Antibody Fv variants against a DUF4313 domain-containing protein

The starting design is an antibody Fv that sits across a mostly helical face of a DUF4313 domain-containing protein from Eubacteriales. All structures and outcomes described here are computed predictions that have not been verified by measurement.

Target sequence: MNQEEVVLCGSSAYTKKYYLNPDFQKIPQGIQDELKLMCVLYTEDVGGTLTLKFDEDGDLVFETAADEGDLLYDEIGSVLKMKQLQNTKQELLESLEMYYKVMHQLDA

Starting design: VH: EVQLVQSGAEVKKPGSSVKVSCKASSYTFTIYTMHWVRQAPGQGLEWIGEIIIEEDEINYNQKFKDRATLTVDKSTSTAYMELSSLRSEDTAVYYCARSMPLGEIWYGIDIWGQGTLVTVSS VL: DIQMTQSPSSVSASVGDRVTITCKASQGIDRALAWYQQKPGKSPKLLIYATKNLRSGVPSRFSDSGSGTDFTLTISSLQPEDFATYFCQQGRSYPYTFGGGTKVEIK

Backbone model:
Amino acid sequence: MNQEEVVLCGSSAYTKKYYLNPDFQKIPQGIQDELKLMCVLYTEDVGGTLTLKFDEDGDLVFETAADEGDLLYDEIGSVLKMKQLQNTKQELLESLEMYYKVMHQLDA
Amino acid sequence: EVQLVQSGAEVKKPGSSVKVSCKASSYTFTIYTMHWVRQAPGQGLEWIGEIIIEEDEINYNQKFKDRATLTVDKSTSTAYMELSSLRSEDTAVYYCARSMPLGEIWYGIDIWGQGTLVTVSS
Amino acid sequence: DIQMTQSPSSVSASVGDRVTITCKASQGIDRALAWYQQKPGKSPKLLIYATKNLRSGVPSRFSDSGSGTDFTLTISSLQPEDFATYFCQQGRSYPYTFGGGTKVEIK
Repeated sequence: MNQEEVVLCGSSAYTKKYYLNPDFQKIPQGIQDELKLMCVLYTEDVGGTLTLKFDEDGDLVFETAADEGDLLYDEIGSVLKMKQLQNTKQELLESLEMYYKVMHQLDA
Repeated sequence: EVQLVQSGAEVKKPGSSVKVSCKASSYTFTIYTMHWVRQAPGQGLEWIGEIIIEEDEINYNQKFKDRATLTVDKSTSTAYMELSSLRSEDTAVYYCARSMPLGEIWYGIDIWGQGTLVTVSS
Repeated sequence: DIQMTQSPSSVSASVGDRVTITCKASQGIDRALAWYQQKPGKSPKLLIYATKNLRSGVPSRFSDSGSGTDFTLTISSLQPEDFATYFCQQGRSYPYTFGGGTKVEIK
């Protein structure tokens, strides 16, 4: 497990739950709400799970997965919709990267 | 892609008012802070104030508090700056500009409008 | 108000030169400082935010340092597109004041 990766949030169509890493609770509520809506709508549309995390360079990475035995999960379609989401939410994602990079410096 | 598009240049007489508009596109208007900054010809930058749109909170540079009014129209994603009792020294380019709203951490002003020249002369 | 004293007011330099611009705050601003580039007839462009954070798309030849009251912007190897005016801005307390600017000119 790469300890330089930091989980931001995740959503699951299986549990119907959303998780925000409590280290990010100081992010303005409007941004938190938009992030939650983005993640929940994606997994409601596509199924499976979505996890957002910061890599060692501070870039935000999307991770999608399906449970073993989920034969209805469209792996190709999920990637295409994920890329569409990344394009349409680019400003939100860049804002989160800016926040993370400053927060990472302050915690060092 | 992300843009702040301002209204056109204005020529005004001393004692009048001007209202500059700033239309935002390609981002969620209400979750970022909108600033207004001016620059007199050949001179530096002067911060007029900000509106923290989601909070309906306005913070003015005290220098302008009696004459400046910052407003937004959330339905059209448009910010406005009105400056009253104009004087010749108010001749400047007026910018709207966006910043991150994140807490007490300063992220600078990352997106600027093209500027609106306001000329005050008799 | 926090005064931002920027120096020099202008510098004449050649392509390839190392350029250093300083900004001094009248009281401590921690790391609440941003640097902007402005070309004639254009709006300012954010280069560096919250000290040491390069805006996406800004070349790595730009860097800054400092905290508290004394800050520097460095261009390690000046390029033709870097001839512009540079401003600092503090974001510690209202009003968010700017430095007076430094014009970087071709020698």

Numbering is sequential along each chain. Binder residues are marked VH or VL, and unmarked residues belong to the target.

In CDR-H1, VH I31 rests on G30 and I31, while VH Y32 hydrogen-bonds to S95. In CDR-H3, VH R98 forms a salt bridge with E91, and VH M100, VH I105 and VH Y107 cover a hydrophobic stretch including M98, Y99, V102 and L106. VL meets M98, V102 and Q105. Each variant is compared with its parent, the best design up to that point.

The first replacement is T to I at VL position 51, in CDR-L2, where threonine only grazes Q105. Predicted binding is about the same, and the parent stays. The new hydrogen bond to Q105 uses the binder's backbone, so it probably needs no particular side chain.

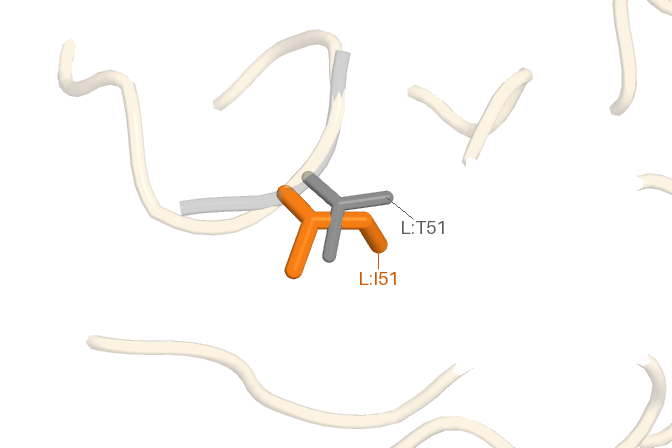
T to I at VL position 51, with the old side chain gray and the new one orange; target residues, blue in other close-ups, are too distant to be drawn. Throughout, dashed lines are the polar contacts of just the one model drawn; only those that persist from model to model count as bonds in the text.

L to A at VH position 102 shortens a CDR-H3 residue with no steady target contact. The variant comes out ahead in the prediction and becomes the parent. Alanine has no steady contact either. Elsewhere, VH I31 gains E34 and VH E54 loses its hydrogen bond to the G30 backbone, shifts that do not clearly explain the gain.

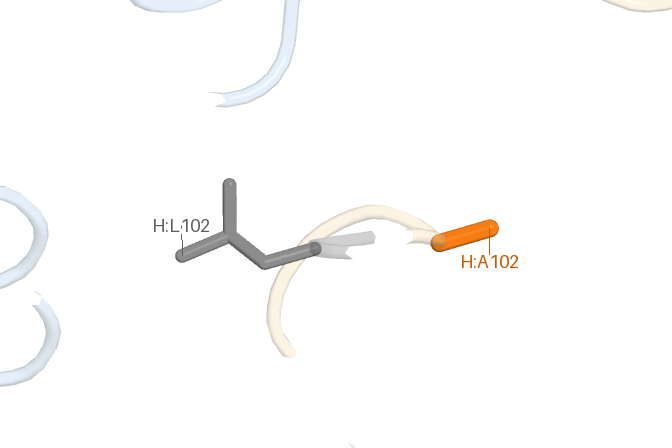
L to A at VH position 102, with the old binder laid onto the new pose and no target residue near enough to draw.

I to F at VH position 31 changes the CDR-H1 residue lying against G30, I31 and E34. Predicted affinity is higher, and the replacement is carried forward. Phenylalanine keeps those contacts and reaches L92, suggesting that the ring better fills the space between the helices. VH E54 regains its hydrogen bond, and VH M100 and VH A102 pick up Y99, although VH Y27 loses E91 and VH T28 loses E34.

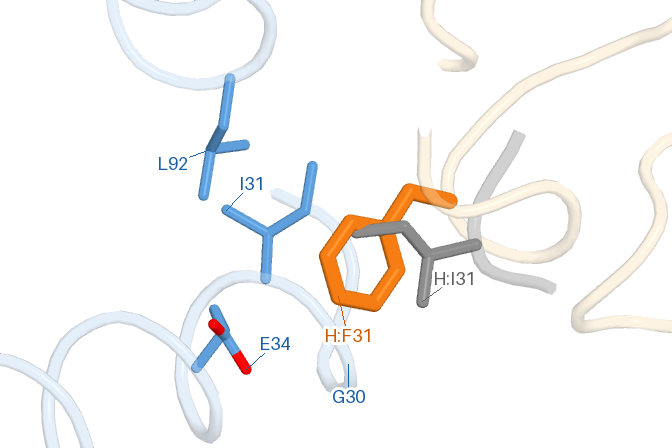
I to F at VH position 31, with target G30, I31, E34 and L92.

At the same site, F to V at VH position 31 exchanges that ring for a small branched side chain. Predicted binding is weaker, so phenylalanine stays. Valine touches only G30 and I31, and is probably too short to reach E34 and L92.

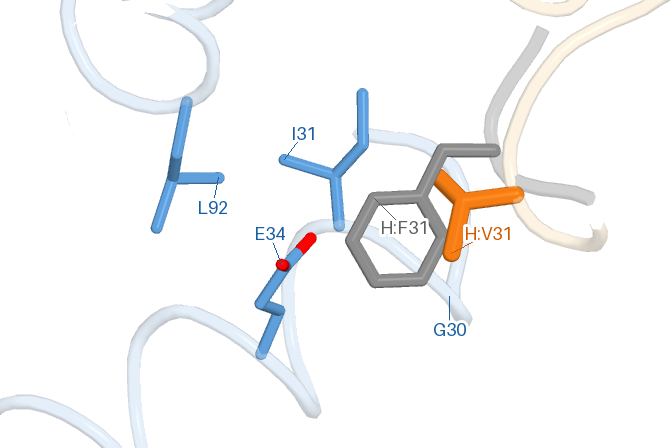
F to V at VH position 31, with target G30, I31, E34 and L92.

M to F at VH position 100 alters a CDR-H3 residue that contacts I31, S95 and Y99. Predicted affinity hardly moves, and methionine is retained. Phenylalanine meets the same residues, so either hydrophobic side chain appears to serve.

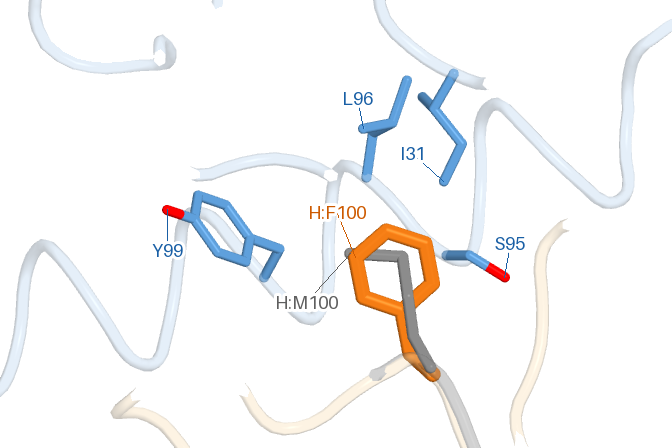
M to F at VH position 100, with target I31, S95, L96 and Y99.

R to N at VH position 98 puts a neutral amide at the base of CDR-H3, where arginine pairs with E91. The variant comes out far behind in the prediction and is set aside. It cannot be placed reliably on the target, so its contacts are unknown, but losing the salt bridge is a likely cause.

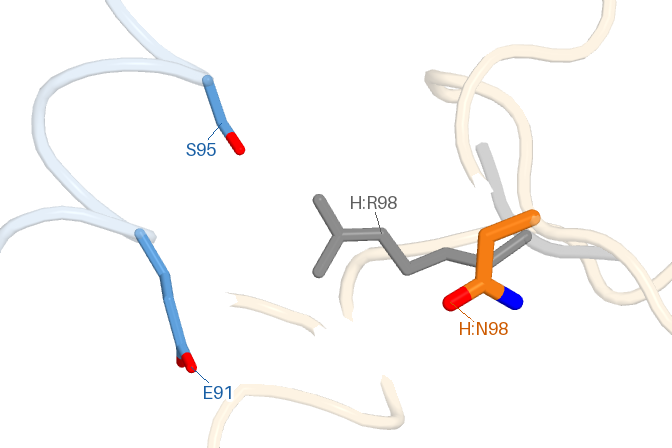
R to N at VH position 98, with target E91 and S95.

R to A at VH position 98 swaps the same partner of E91 for a methyl side chain. Predicted binding is far weaker, and arginine stays. Again no dependable pose emerges. Alanine and asparagine both lack the charge and reach that E91 seems to favor.

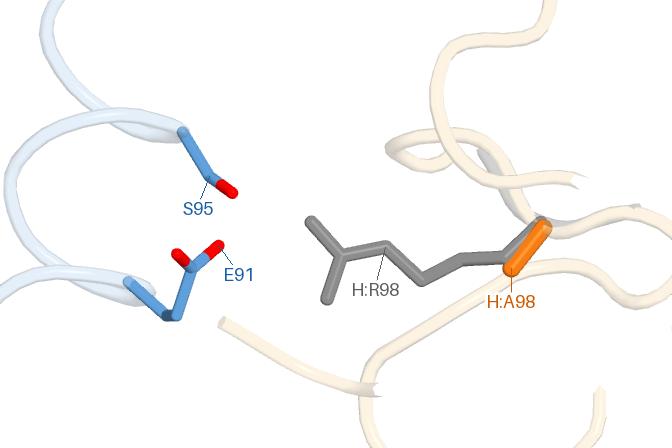
R to A at VH position 98, with the variant laid onto the earlier design's pose beside target E91 and S95.

Y to L at VH position 107 changes a CDR-H3 residue that, in this parent, rests on M98. Predicted binding is stronger, making this variant the parent. Leucine contacts M98, Y99 and V102, while VH M100 gains I27. The branched side chain may fit this hydrophobic helix face more snugly than the long, flat tyrosine.

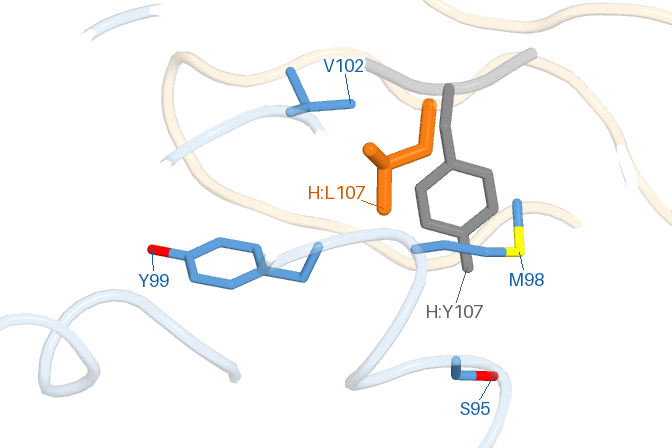
Y to L at VH position 107, with target S95, M98, Y99 and V102.

F to L at VH position 31 replaces a ring that now touches G30, I31 and E34. Predicted affinity is lower, and the parent is kept. Leucine touches the same residues, so these contacts alone do not explain the drop. Together with isoleucine and valine, it suggests that aliphatic side chains suit this site less well than a broad ring.

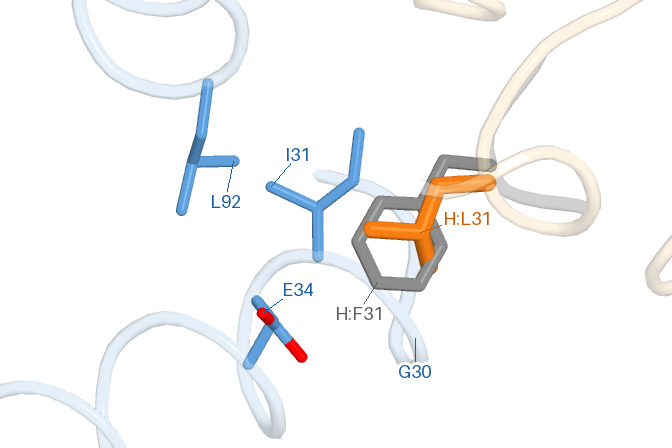
F to L at VH position 31, with target G30, I31, E34 and L92.

L to S at VH position 107 puts a small polar residue where leucine meets M98, Y99 and V102. This variant comes out behind in the prediction, so leucine remains. Serine only brushes M98 and V102, probably leaving the hydrophobic patch poorly covered.

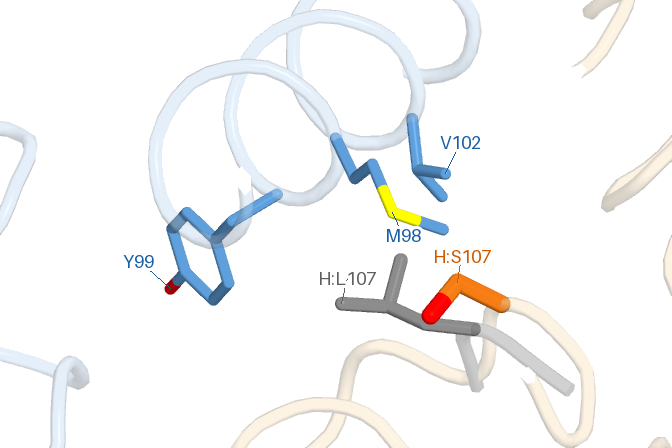
L to S at VH position 107, with target M98, Y99 and V102.

I to V at VH position 105 trims a CDR-H3 side chain lying on Y99, V102, M103 and L106. Predicted binding is essentially unchanged, and isoleucine is kept. Valine holds only Y99 and V102, which suggests that the contacts with M103 and L106 add little.

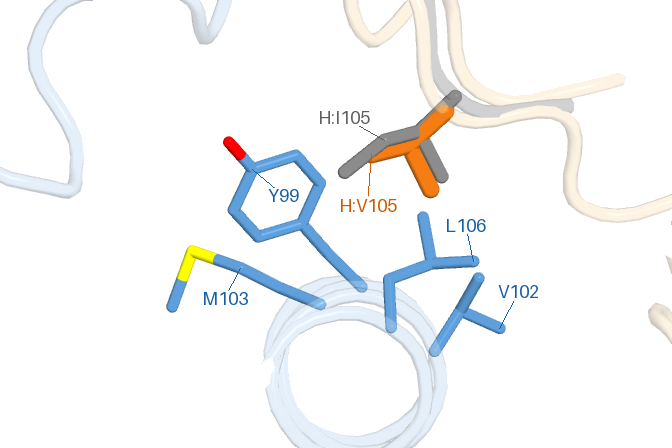
I to V at VH position 105, with target Y99, V102, M103 and L106.

F to W at VH position 31 enlarges the ring against G30, I31 and E34. The variant is about level in the prediction, and phenylalanine stays. Tryptophan keeps these contacts and also touches L92, consistent with a site that prefers an aromatic residue but gains little from further bulk.

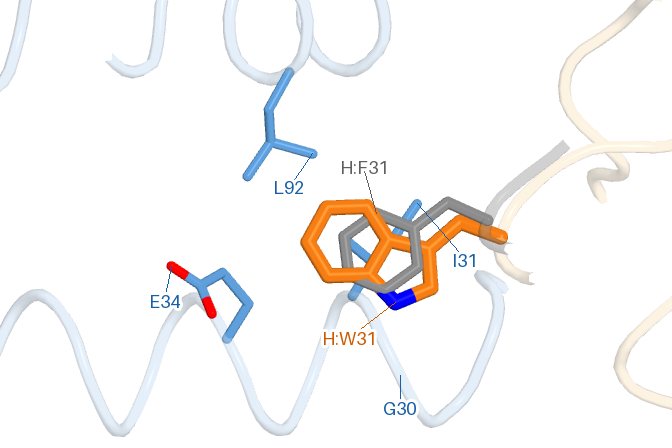
F to W at VH position 31, with target G30, I31, E34 and L92.

Y to W at VH position 32 changes the CDR-H1 tyrosine that lies against S95 and hydrogen-bonds to it. Predicted affinity is far lower, and the replacement is dropped. Tryptophan contacts I31 and S95 without that hydrogen bond, and the salt bridge from VH R98 to E91 disappears too. The larger ring may disrupt both polar interactions at once.

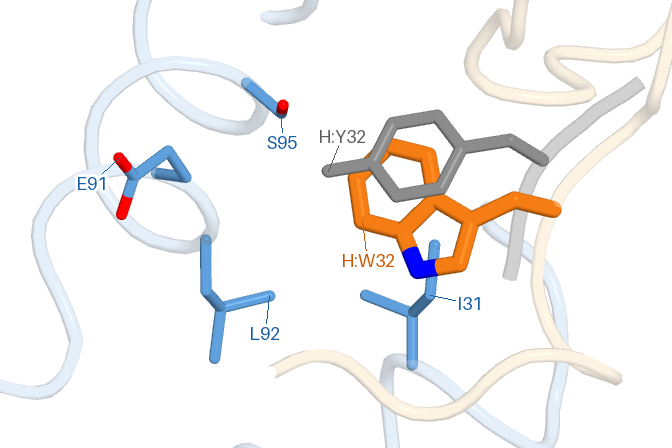
Y to W at VH position 32, with target I31, E91, L92 and S95.

R to I at VL position 31, in CDR-L1, replaces an arginine that touches Q105 and hydrogen-bonds to its backbone. Predicted affinity is similar, leaving the parent in place. Isoleucine lies against Q105 and L106, so hydrophobic contact may offset the lost bond.

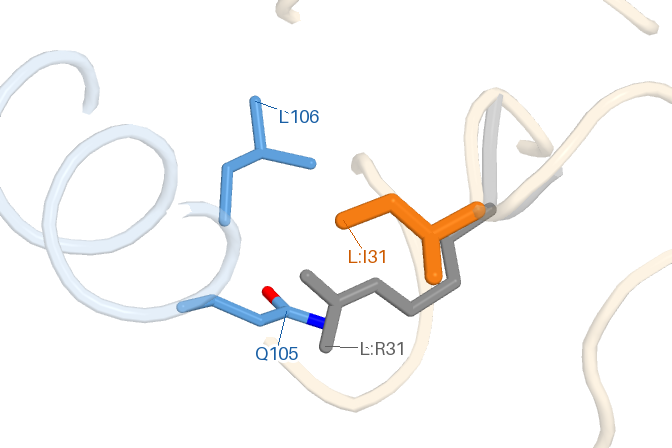
R to I at VL position 31, with target Q105 and L106.

P to S at VH position 101 changes the CDR-H3 proline resting on P28. The variant comes out ahead in the prediction and takes over as parent. Serine makes no steady target contact, so contacts do not account for the result. One possibility is that the loop settles more easily without proline's backbone constraint.

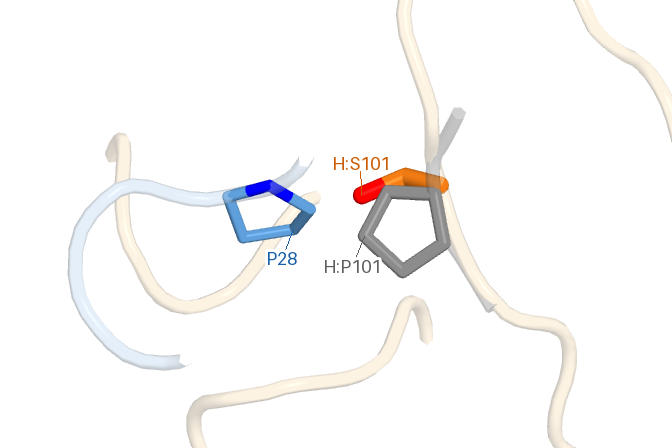
P to S at VH position 101, with target P28.

R to N at VH position 98 is tried on this newer parent, where arginine still pairs with E91. Predicted binding is weaker, and arginine is retained. Asparagine has no steady target contact, and a new salt bridge from VL R55 to E94 apparently fails to compensate. The penalty is smaller than before, but again points to the value of pairing with E91.

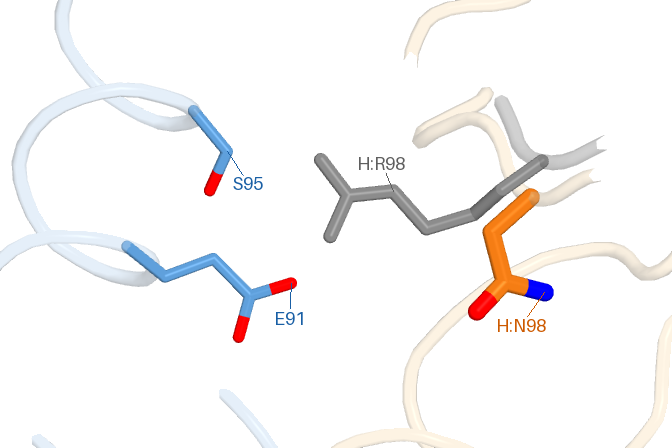
R to N at VH position 98, shown beside target E91 and S95.

Y to I at VL position 49 changes a framework residue set against M98 and V102. Predicted affinity is lower, so tyrosine stays. Isoleucine contacts both residues, but VL R55 loses its contact with M98. The ring may cover this patch better or help position its neighbors.

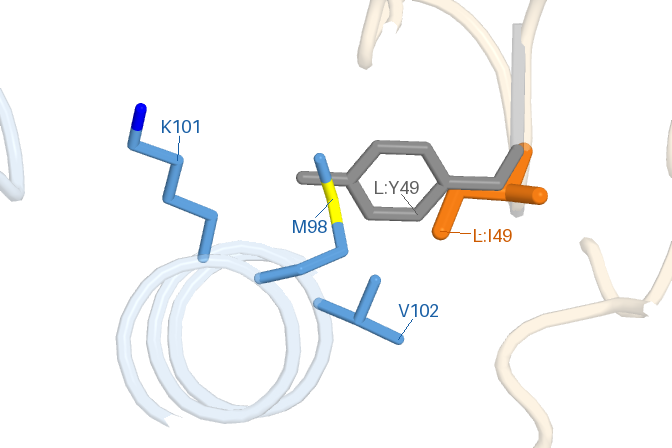
Y to I at VL position 49, with target M98, K101 and V102.

The best design overall carries four VH replacements: I to F at position 31, P to S at position 101, L to A at position 102, and Y to L at position 107. Its predicted binding is far stronger than that of the starting design, and its interface is modelled with confidence.

Final design: VH: EVQLVQSGAEVKKPGSSVKVSCKASSYTFTFYTMHWVRQAPGQGLEWIGEIIIEEDEINYNQKFKDRATLTVDKSTSTAYMELSSLRSEDTAVYYCARSMSAGEIWLGIDIWGQGTLVTVSS VL: DIQMTQSPSSVSASVGDRVTITCKASQGIDRALAWYQQKPGKSPKLLIYATKNLRSGVPSRFSDSGSGTDFTLTISSLQPEDFATYFCQQGRSYPYTFGGGTKVEIK

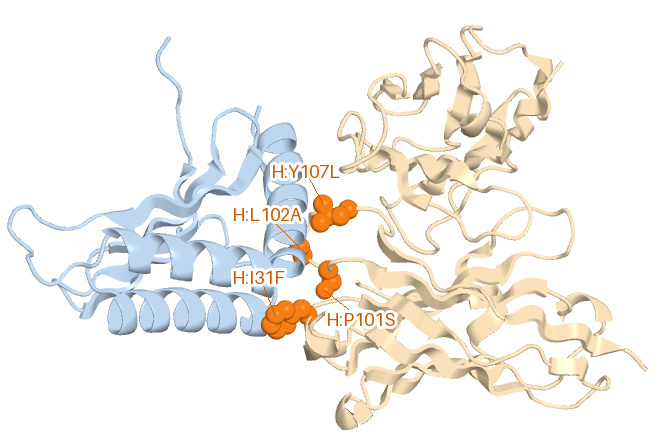
The whole final complex, with the target pale blue, the binder pale orange and the side chains that differ from the start as orange spheres.

Against this target, the predictions favor polar anchors beside well-fitted hydrophobic contacts. The anchors are arginine at VH position 98, paired with E91, and tyrosine at VH position 32, hydrogen-bonded to S95. VH position 31 does best with phenylalanine or tryptophan against G30, I31, E34 and L92. The patch formed by M98, Y99 and V102 favors leucine at VH position 107 and tyrosine at VL position 49. Serine and alanine are preferred at VH positions 101 and 102, for reasons the contacts leave open. VH positions 100 and 105 and VL positions 31 and 51 tolerate the hydrophobic alternatives tried.

The predictions argue against short neutral residues at VH position 98, tryptophan at VH position 32, aliphatic residues at VH position 31, serine at VH position 107 and isoleucine at VL position 49.